A minibinder against a Streptomyces helix-turn-helix protein

Target, a helix-turn-helix domain-containing protein from Streptomyces (possibly one domain of it): MTRGEHAQRVDTIGFSVTRPSARHAQWHWATPQAQPILATRDLPSILRFYRQAHGLNQTALGKLLGYDKTYISALELGKRVLDDVGSRRRVCDCLQLPPHVLGITDR

Starting binder, 88 residues: NHLSYAEQVERIALEIFLEVILQFDKIVAGKKLTDDETDKRQATLNRIKRELQRMGARLAKRGFSLARIERRLERFAEREVAKYKAAQ

Modelled complex:
Amino acid sequence: MTRGEHAQRVDTIGFSVTRPSARHAQWHWATPQAQPILATRDLPSILRFYRQAHGLNQTALGKLLGYDKTYISALELGKRVLDDVGSRRRVCDCLQLPPHVLGITDR
Amino acid sequence: NHLSYAEQVERIALEIFLEVILQFDKIVAGKKLTDDETDKRQATLNRIKRELQRMGARLAKRGFSLARIERRLERFAEREVAKYKAAQ
């Protein structure tokens, strides 16, 4: 169960997109490396890439998105999907994704 | 879109690091990693990110051209990818 007994966040980029480092880390989905991942519109791939780039484990990504580790794991394996617009919008906002990537019209 | 020299160095380091992620994914494509293997891979990625950032900053303080910084960081990243591949 335990995340290694240590609630250690990886020390890269400050462990959260709400930190000042997100503004200064220059994380942009526009990079040539990230754009093909977005083009897949594949939530599992997008989540894994985001986690790896920001040094997050699944527990930490869950705290960011409001899900537990088990649910994040299921999303990354494609065993669960985000069925409702509210969840998709929140995930887009948290990860700074263009809404259309998760099928949301931008009103 | 006018990035400062320092910001351009940071962008170079970021893009090279993201390429390392993509190369690591290719190396393990089709293999399920245990939780322990996943944690170790992430620790390796985190170290590489820190080292790229530190090398970029150090070379920038010495006034290296962006092209020279990019080549130095690329060579470091290539060695790290090769080490990771050999360890699989």

The site comprised a largely hydrophobic patch and its polar rim. From the binder's first helix, Phe17, Leu18, Ile21 and Leu22 covered target Trp27 and Thr31, in a loop, and Gln33, Ile37, Phe49, Gln52 and Ala53, in helices. From the binder's second helix, Arg41, Gln42 and Leu45 surrounded target Gln52, while Lys49 hydrogen-bonded to the backbone of target Ala53. All structures and binding effects were computed rather than measured, and may be mistaken. Each variant carried one replacement in the binder and was compared with the current lead, initially the starting design.

Variant 1. Aspartate 25, in the first helix, was changed to asparagine. The aspartate had only grazed target Gln52. The predicted effect on binding was a large impairment, and the replacement was dropped. The variant could not be placed on the target with confidence, so its contacts were unknown. Asparagine is nearly the same size as aspartate but neutral, which suggested that the negative charge mattered more than the faint contact implied.

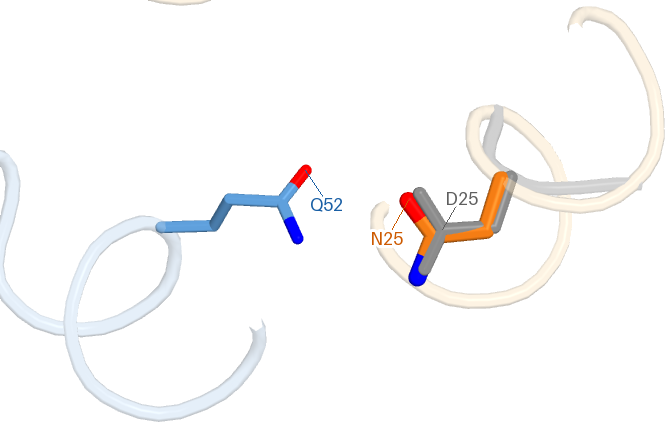
Aspartate 25 to asparagine near target Gln52, with the variant overlaid on the earlier pose, the old side chain in gray, the new one in orange and target residues in blue. The close-ups each come from a single predicted structure, whose polar contacts are dashed; the text goes by what most predictions agree on, which may be fewer bonds.

Variant 2. Asparagine 46, in the second helix, was changed to serine. It had made marginal contact with Gly55 in a target loop. Taken alone, this variant was expected to bind less tightly than the current lead, and it was set aside. Serine touched Gly55 just as lightly, but the binder shifted: its Leu18 reached target Ala53, and its Gln42 exchanged a hydrogen bond to the backbone of target Gln52 for one to Arg51. These changes did not clearly explain the decline.

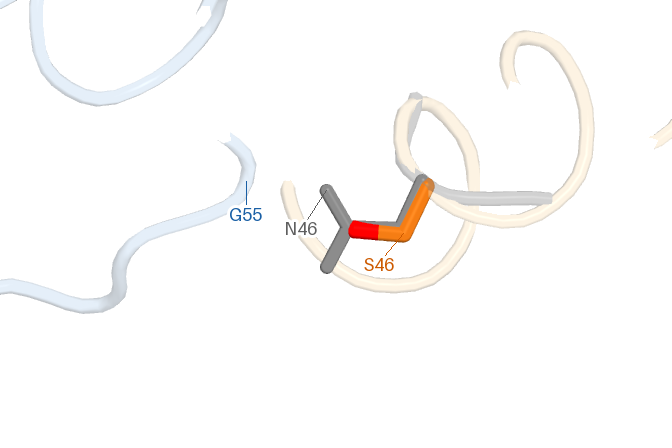
Asparagine 46 to serine beside target Gly55, with the old binder overlaid on the new pose.

Variant 3. Lysine 32, in the loop between the first two helices, was changed to glutamate. The lysine had no stable contact with the target. Modelling indicated improved binding, and this variant became the current lead. Glu32 lay against target Leu77 and formed a salt bridge with Lys79. As the binder repositioned, its Asp35 paired with target Lys69, Leu18 met Ala53, and Gln42 hydrogen-bonded to Arg51. Removing a positive charge near the target's lysines plausibly allowed the loop to settle against this surface.

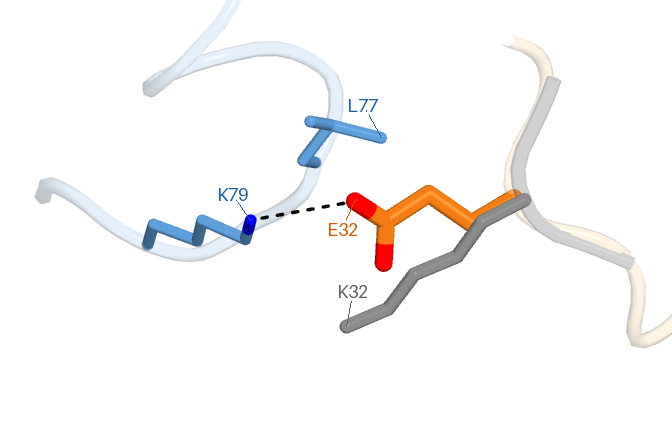
Lysine 32 to glutamate with target Leu77 and Lys79, the old binder overlaid on the new pose.

Variant 4. Aspartate 25 was changed to asparagine, this time alongside Glu32. In this lead, the aspartate lightly touched target Arg48 and Gln52. Predicted affinity fell sharply, and the replacement was discarded. Asn25 made no lasting contact, and the displaced binder lost the contact of its Phe17 with target Ala53, along with the hydrogen bonds from Arg41 to target Gln52 and from Gln42 to target Arg51. The similar result in two backgrounds suggested that attraction between an acidic residue 25 and target Arg48 helped to position the binder.

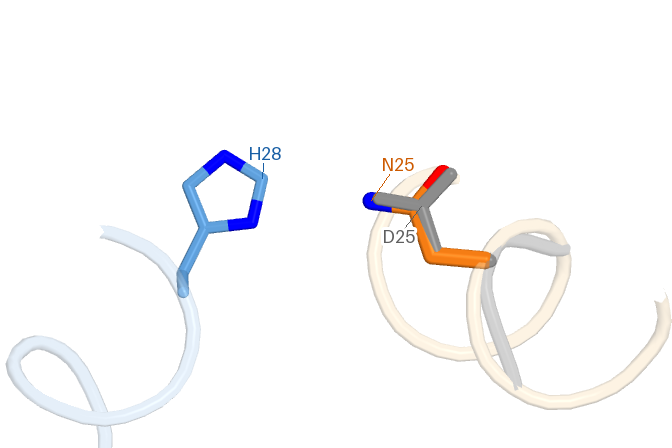
Aspartate 25 to asparagine with target His28, the old binder overlaid on the new pose.

Variant 5. Arginine 41, in the second helix, was changed to glutamine. The arginine had hydrogen-bonded to target Gln52. The binder with glutamine was predicted to outbind the current lead and took its place, retaining Glu32. Gln41 preserved the bond to Gln52, and a change of pose let binder Asn46 bond to the backbone of target Gly55. A neutral amide may have been preferable because it served the same partner without bringing positive charge toward target Arg48 and Arg51.

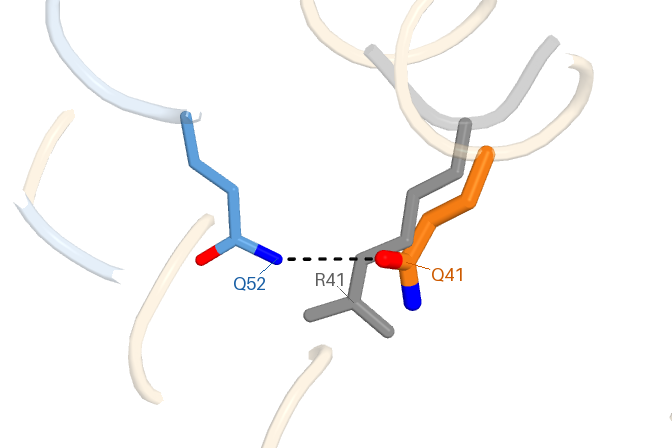
Arginine 41 to glutamine beside target Gln52.

Variant 6. Leucine 14, in the first helix, was changed to asparagine. The leucine had rested against His28 in a target loop. The computed effect on binding was roughly neutral, so leucine stayed. The pose moved, and the polar asparagine found no consistent partner. The hydrophobic contact at this position apparently contributed little.

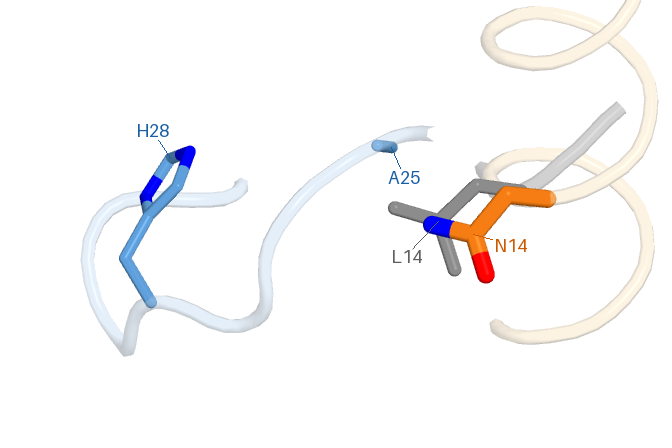
Leucine 14 to asparagine with target Ala25 and His28.

Variant 7. Phenylalanine 17, in the first helix, was changed to valine. Its ring had lain against target Ala53. On its own, the valine variant was expected to bind about as tightly as the current lead, and it was not adopted. The shorter side chain no longer engaged the target, and in the adjusted pose binder Lys49 lost its hydrogen bond to the Ala53 backbone. Both interactions seemed dispensable, perhaps because binder Leu18 and Ile21 still covered the hydrophobic patch.

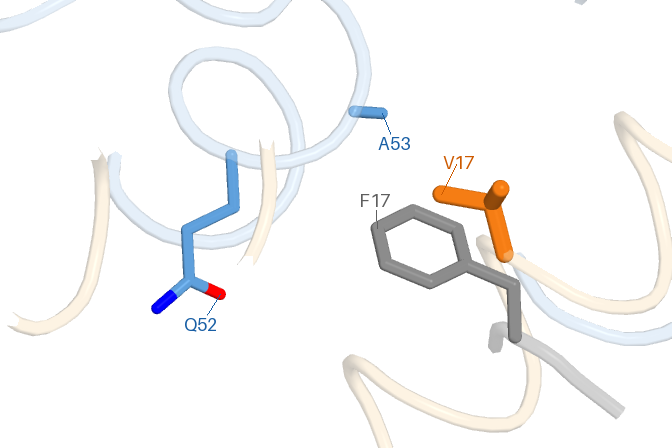
Phenylalanine 17 to valine with target Gln52 and Ala53.

Variant 8. Glutamate 32, in the loop, was changed to methionine. The glutamate had contacted target Leu77 and paired with Lys79. Modelling indicated essentially unaltered binding, and glutamate was retained. The binder shifted, with Met32 keeping the Leu77 contact but unable to form a salt bridge. The advantage over the original lysine therefore probably came from shedding positive charge or reaching Leu77, although better hydrophobic packing by methionine could have offset the lost ion pair.

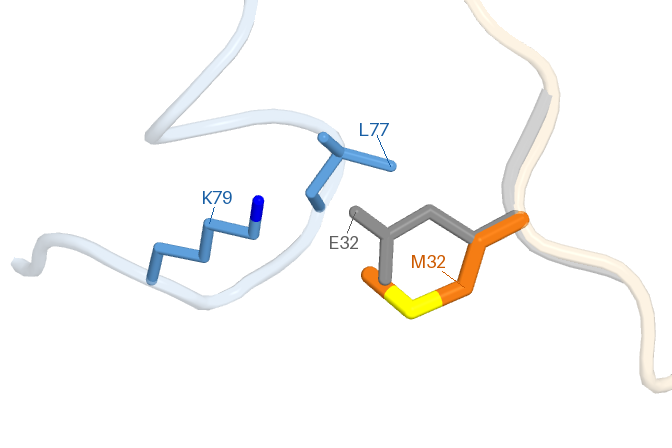
Glutamate 32 to methionine with target Leu77 and Lys79, the old binder overlaid on the new pose.

Variant 9. Phenylalanine 17, which contacted target Ala53, was changed to histidine. Predicted affinity dropped steeply, and phenylalanine was kept. In the altered pose, His17 only brushed target Leu64, binder Leu18 left target Thr31, and binder Lys49 lost its bond to the Ala53 backbone. Valine had also given up the Ala53 interactions without a clear penalty, so their loss was an insufficient explanation. More likely, the polar imidazole was poorly accommodated beside the hydrophobic patch.

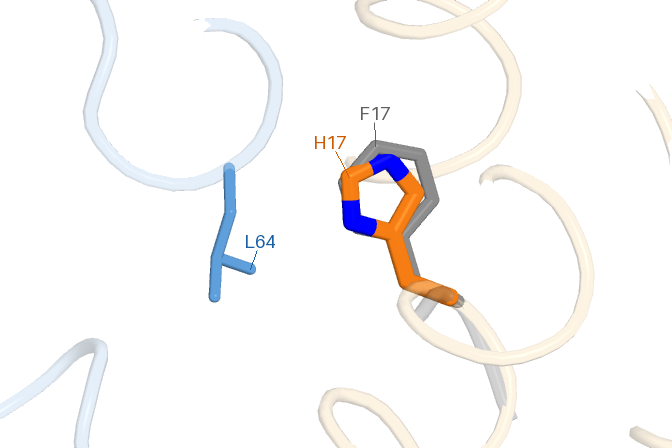
Phenylalanine 17 to histidine with target Leu64, the old binder overlaid on the new pose.

Variant 10. Threonine 38, in the second helix, was changed to glutamine. It had been in slight contact with target Arg51 and Gln58. The resulting binder was predicted roughly to match the current lead and was not carried forward. The longer Gln38 hydrogen-bonded to Gln58. However, the pose changed, separating binder Gln42 from target Arg51 and Leu56 and breaking the bond from binder Asn46 to the backbone of target Gly55. The gain and losses appeared to cancel.

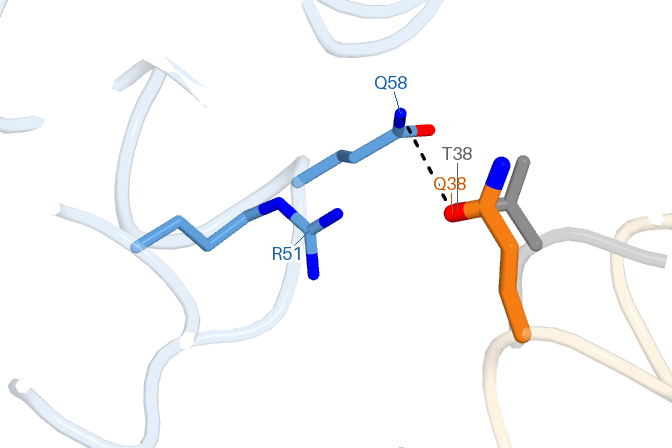
Threonine 38 to glutamine with target Arg51 and Gln58.

Variant 11. Aspartate 25 was changed to glutamate. In the current lead, the aspartate formed a salt bridge with target Arg48. The predicted effect on binding was an improvement, and Glu25 joined Glu32 and Gln41 in a new lead. The salt bridge persisted while the binder moved: its Arg11 gained a hydrogen bond to the backbone of target Gln26, its Glu15 met target Gln33, and its Leu18 left target Thr31. Unlike asparagine, glutamate preserved the charge, and its extra methylene may have let the first helix seat more favorably while still reaching Arg48.

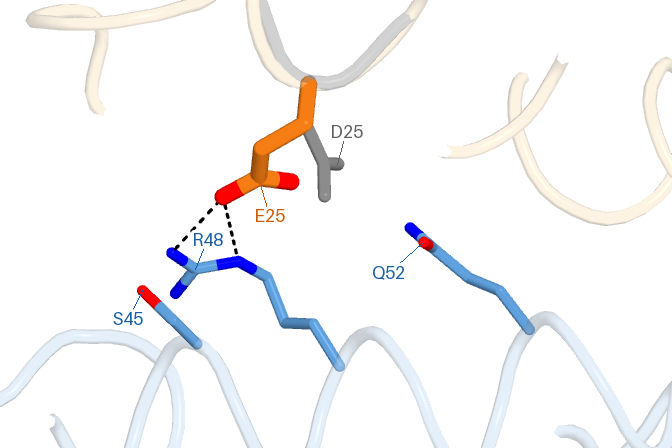
Aspartate 25 to glutamate with target Ser45, Arg48 and Gln52, the old binder overlaid on the new pose.

Variant 12. Glutamine 8, early in the first helix, was changed to histidine. It had no persistent target contact. This variant was expected to bind about as tightly as the current lead, which was left unchanged. Despite some movement of the binder, histidine also failed to engage the target, consistent with a position outside the interface.

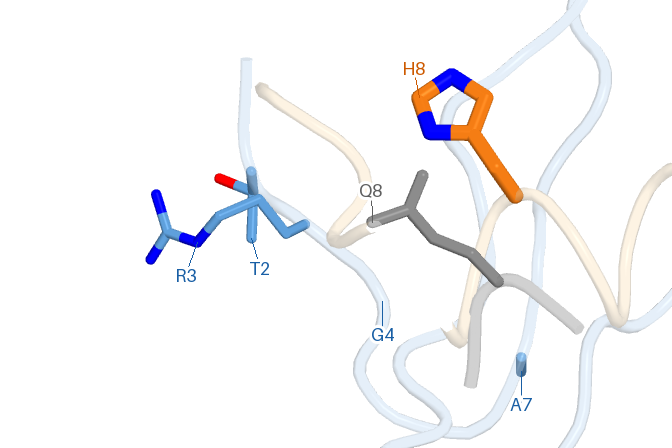
Glutamine 8 to histidine with target Thr2, Arg3, Gly4 and Ala7.

Variant 13. Glutamate 70, in the third helix, was changed to glutamine. The glutamate had no regular partner on the target. Modelled binding was largely unaltered, and the replacement was not kept. With the pose shifted, Gln70 skimmed target Arg9 and Val10, and binder Leu18 regained target Thr31. These contacts were presumably too minor to matter.

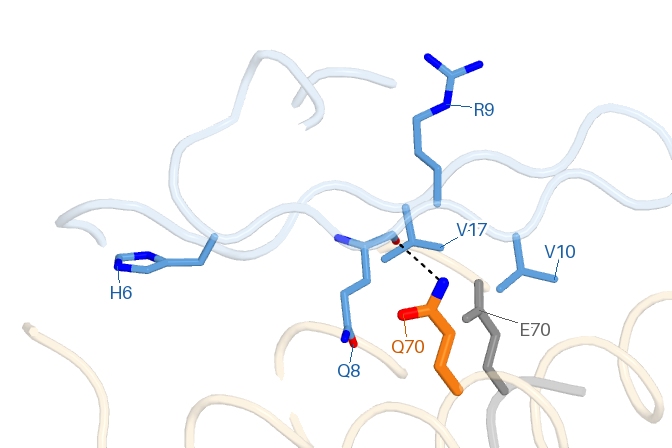
Glutamate 70 to glutamine with target His6, Gln8, Arg9, Val10 and Val17.

Variant 14. Glutamate 10, in the first helix, was changed to asparagine. It had lain against target His24 and hydrogen-bonded to it. Predicted affinity stayed about the same, and glutamate remained. The binder moved, and the shorter Asn10 held no target contact. The bond to His24 may have been worth little because water competes effectively for polar groups at the edge of an interface.

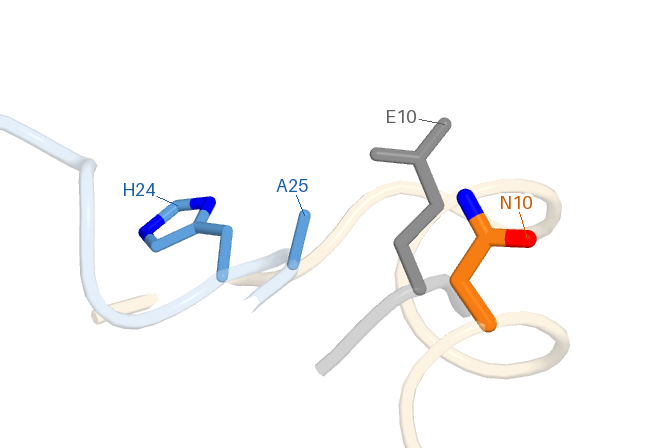
Glutamate 10 to asparagine with target His24 and Ala25.

Variant 15. Glutamate 32, which touched target Leu77 and paired with Lys79, was changed to aspartate. The binder with aspartate was predicted to perform about as well as the current lead and did not replace it. In the shifted pose, Asp32 still touched Leu77 but lacked the salt bridge. Together with the methionine result, this suggested that the ion pair was optional: the side chains that fared comparably all reached Leu77 and carried no positive charge.

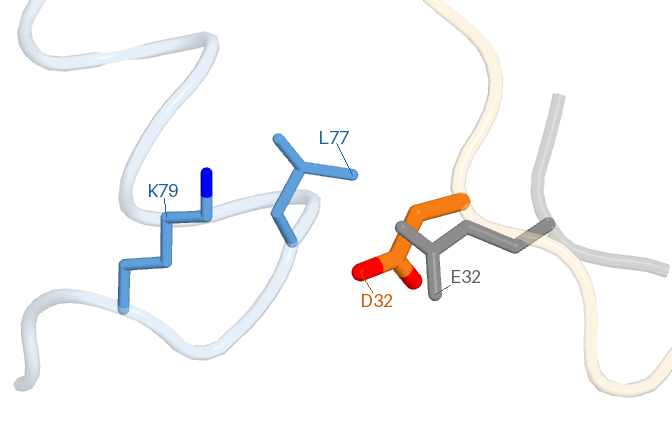
Glutamate 32 to aspartate with target Leu77 and Lys79.

Variant 16. Leucine 14 was changed to isoleucine. In this lead, the leucine lay along target Ala25, Gln26 and Trp27. The computed effect on binding was negligible, and leucine was retained. The β-branched isoleucine made only glancing contact with Gln26, and the repositioned binder lost the hydrogen bonds from its Arg11 and Lys49 to the backbones of target Gln26 and Ala53, respectively. As with asparagine, the result suggested that close packing at position 14 was not essential.

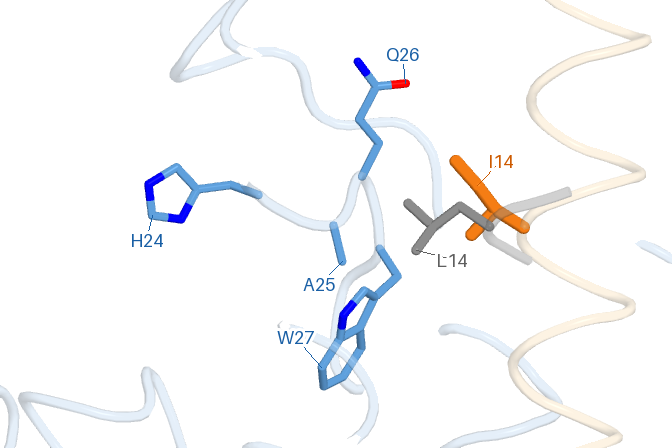
Leucine 14 to isoleucine with target His24, Ala25, Gln26 and Trp27.

The best design overall was variant 11, which combined lysine 32 to glutamate, arginine 41 to glutamine and aspartate 25 to glutamate. It was predicted to bind far better than the starting design, and its interface was modelled with confidence.

Final binder: NHLSYAEQVERIALEIFLEVILQFEKIVAGKELTDDETDKQQATLNRIKRELQRMGARLAKRGFSLARIERRLERFAEREVAKYKAAQ

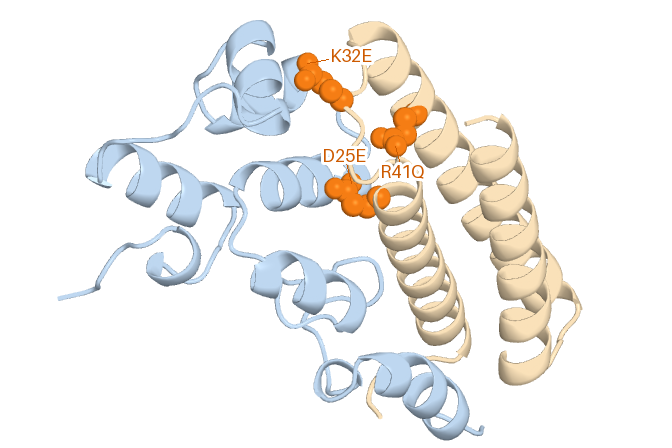
The whole final complex, with the target in pale blue, the binder in pale orange and the side chains that differ from the start as orange spheres.

The predictions favored a hydrophobic center bordered by acidic or neutral side chains facing the target's basic residues. Binder Leu18, Ile21 and Leu22 covered the patch formed by target Trp27, Gln33, Ile37, Phe49 and Ala53, while binder Gln42 and Leu45 flanked target Gln52. None of these was varied, so their importance was inferred from the structures alone. Binder position 25 called for a negative charge opposite target Arg48, preferably glutamate. Position 41 did better with glutamine than arginine at target Gln52, and position 32 accepted glutamate, aspartate or methionine against target Leu77. Position 17 tolerated either phenylalanine or valine, both nonpolar, and the replacements tried at positions 8, 10, 14, 38 and 70 made little difference. The predictions argued most strongly against asparagine at 25 and histidine at 17, and also against serine at 46 and the original positive charges at 32 and 41.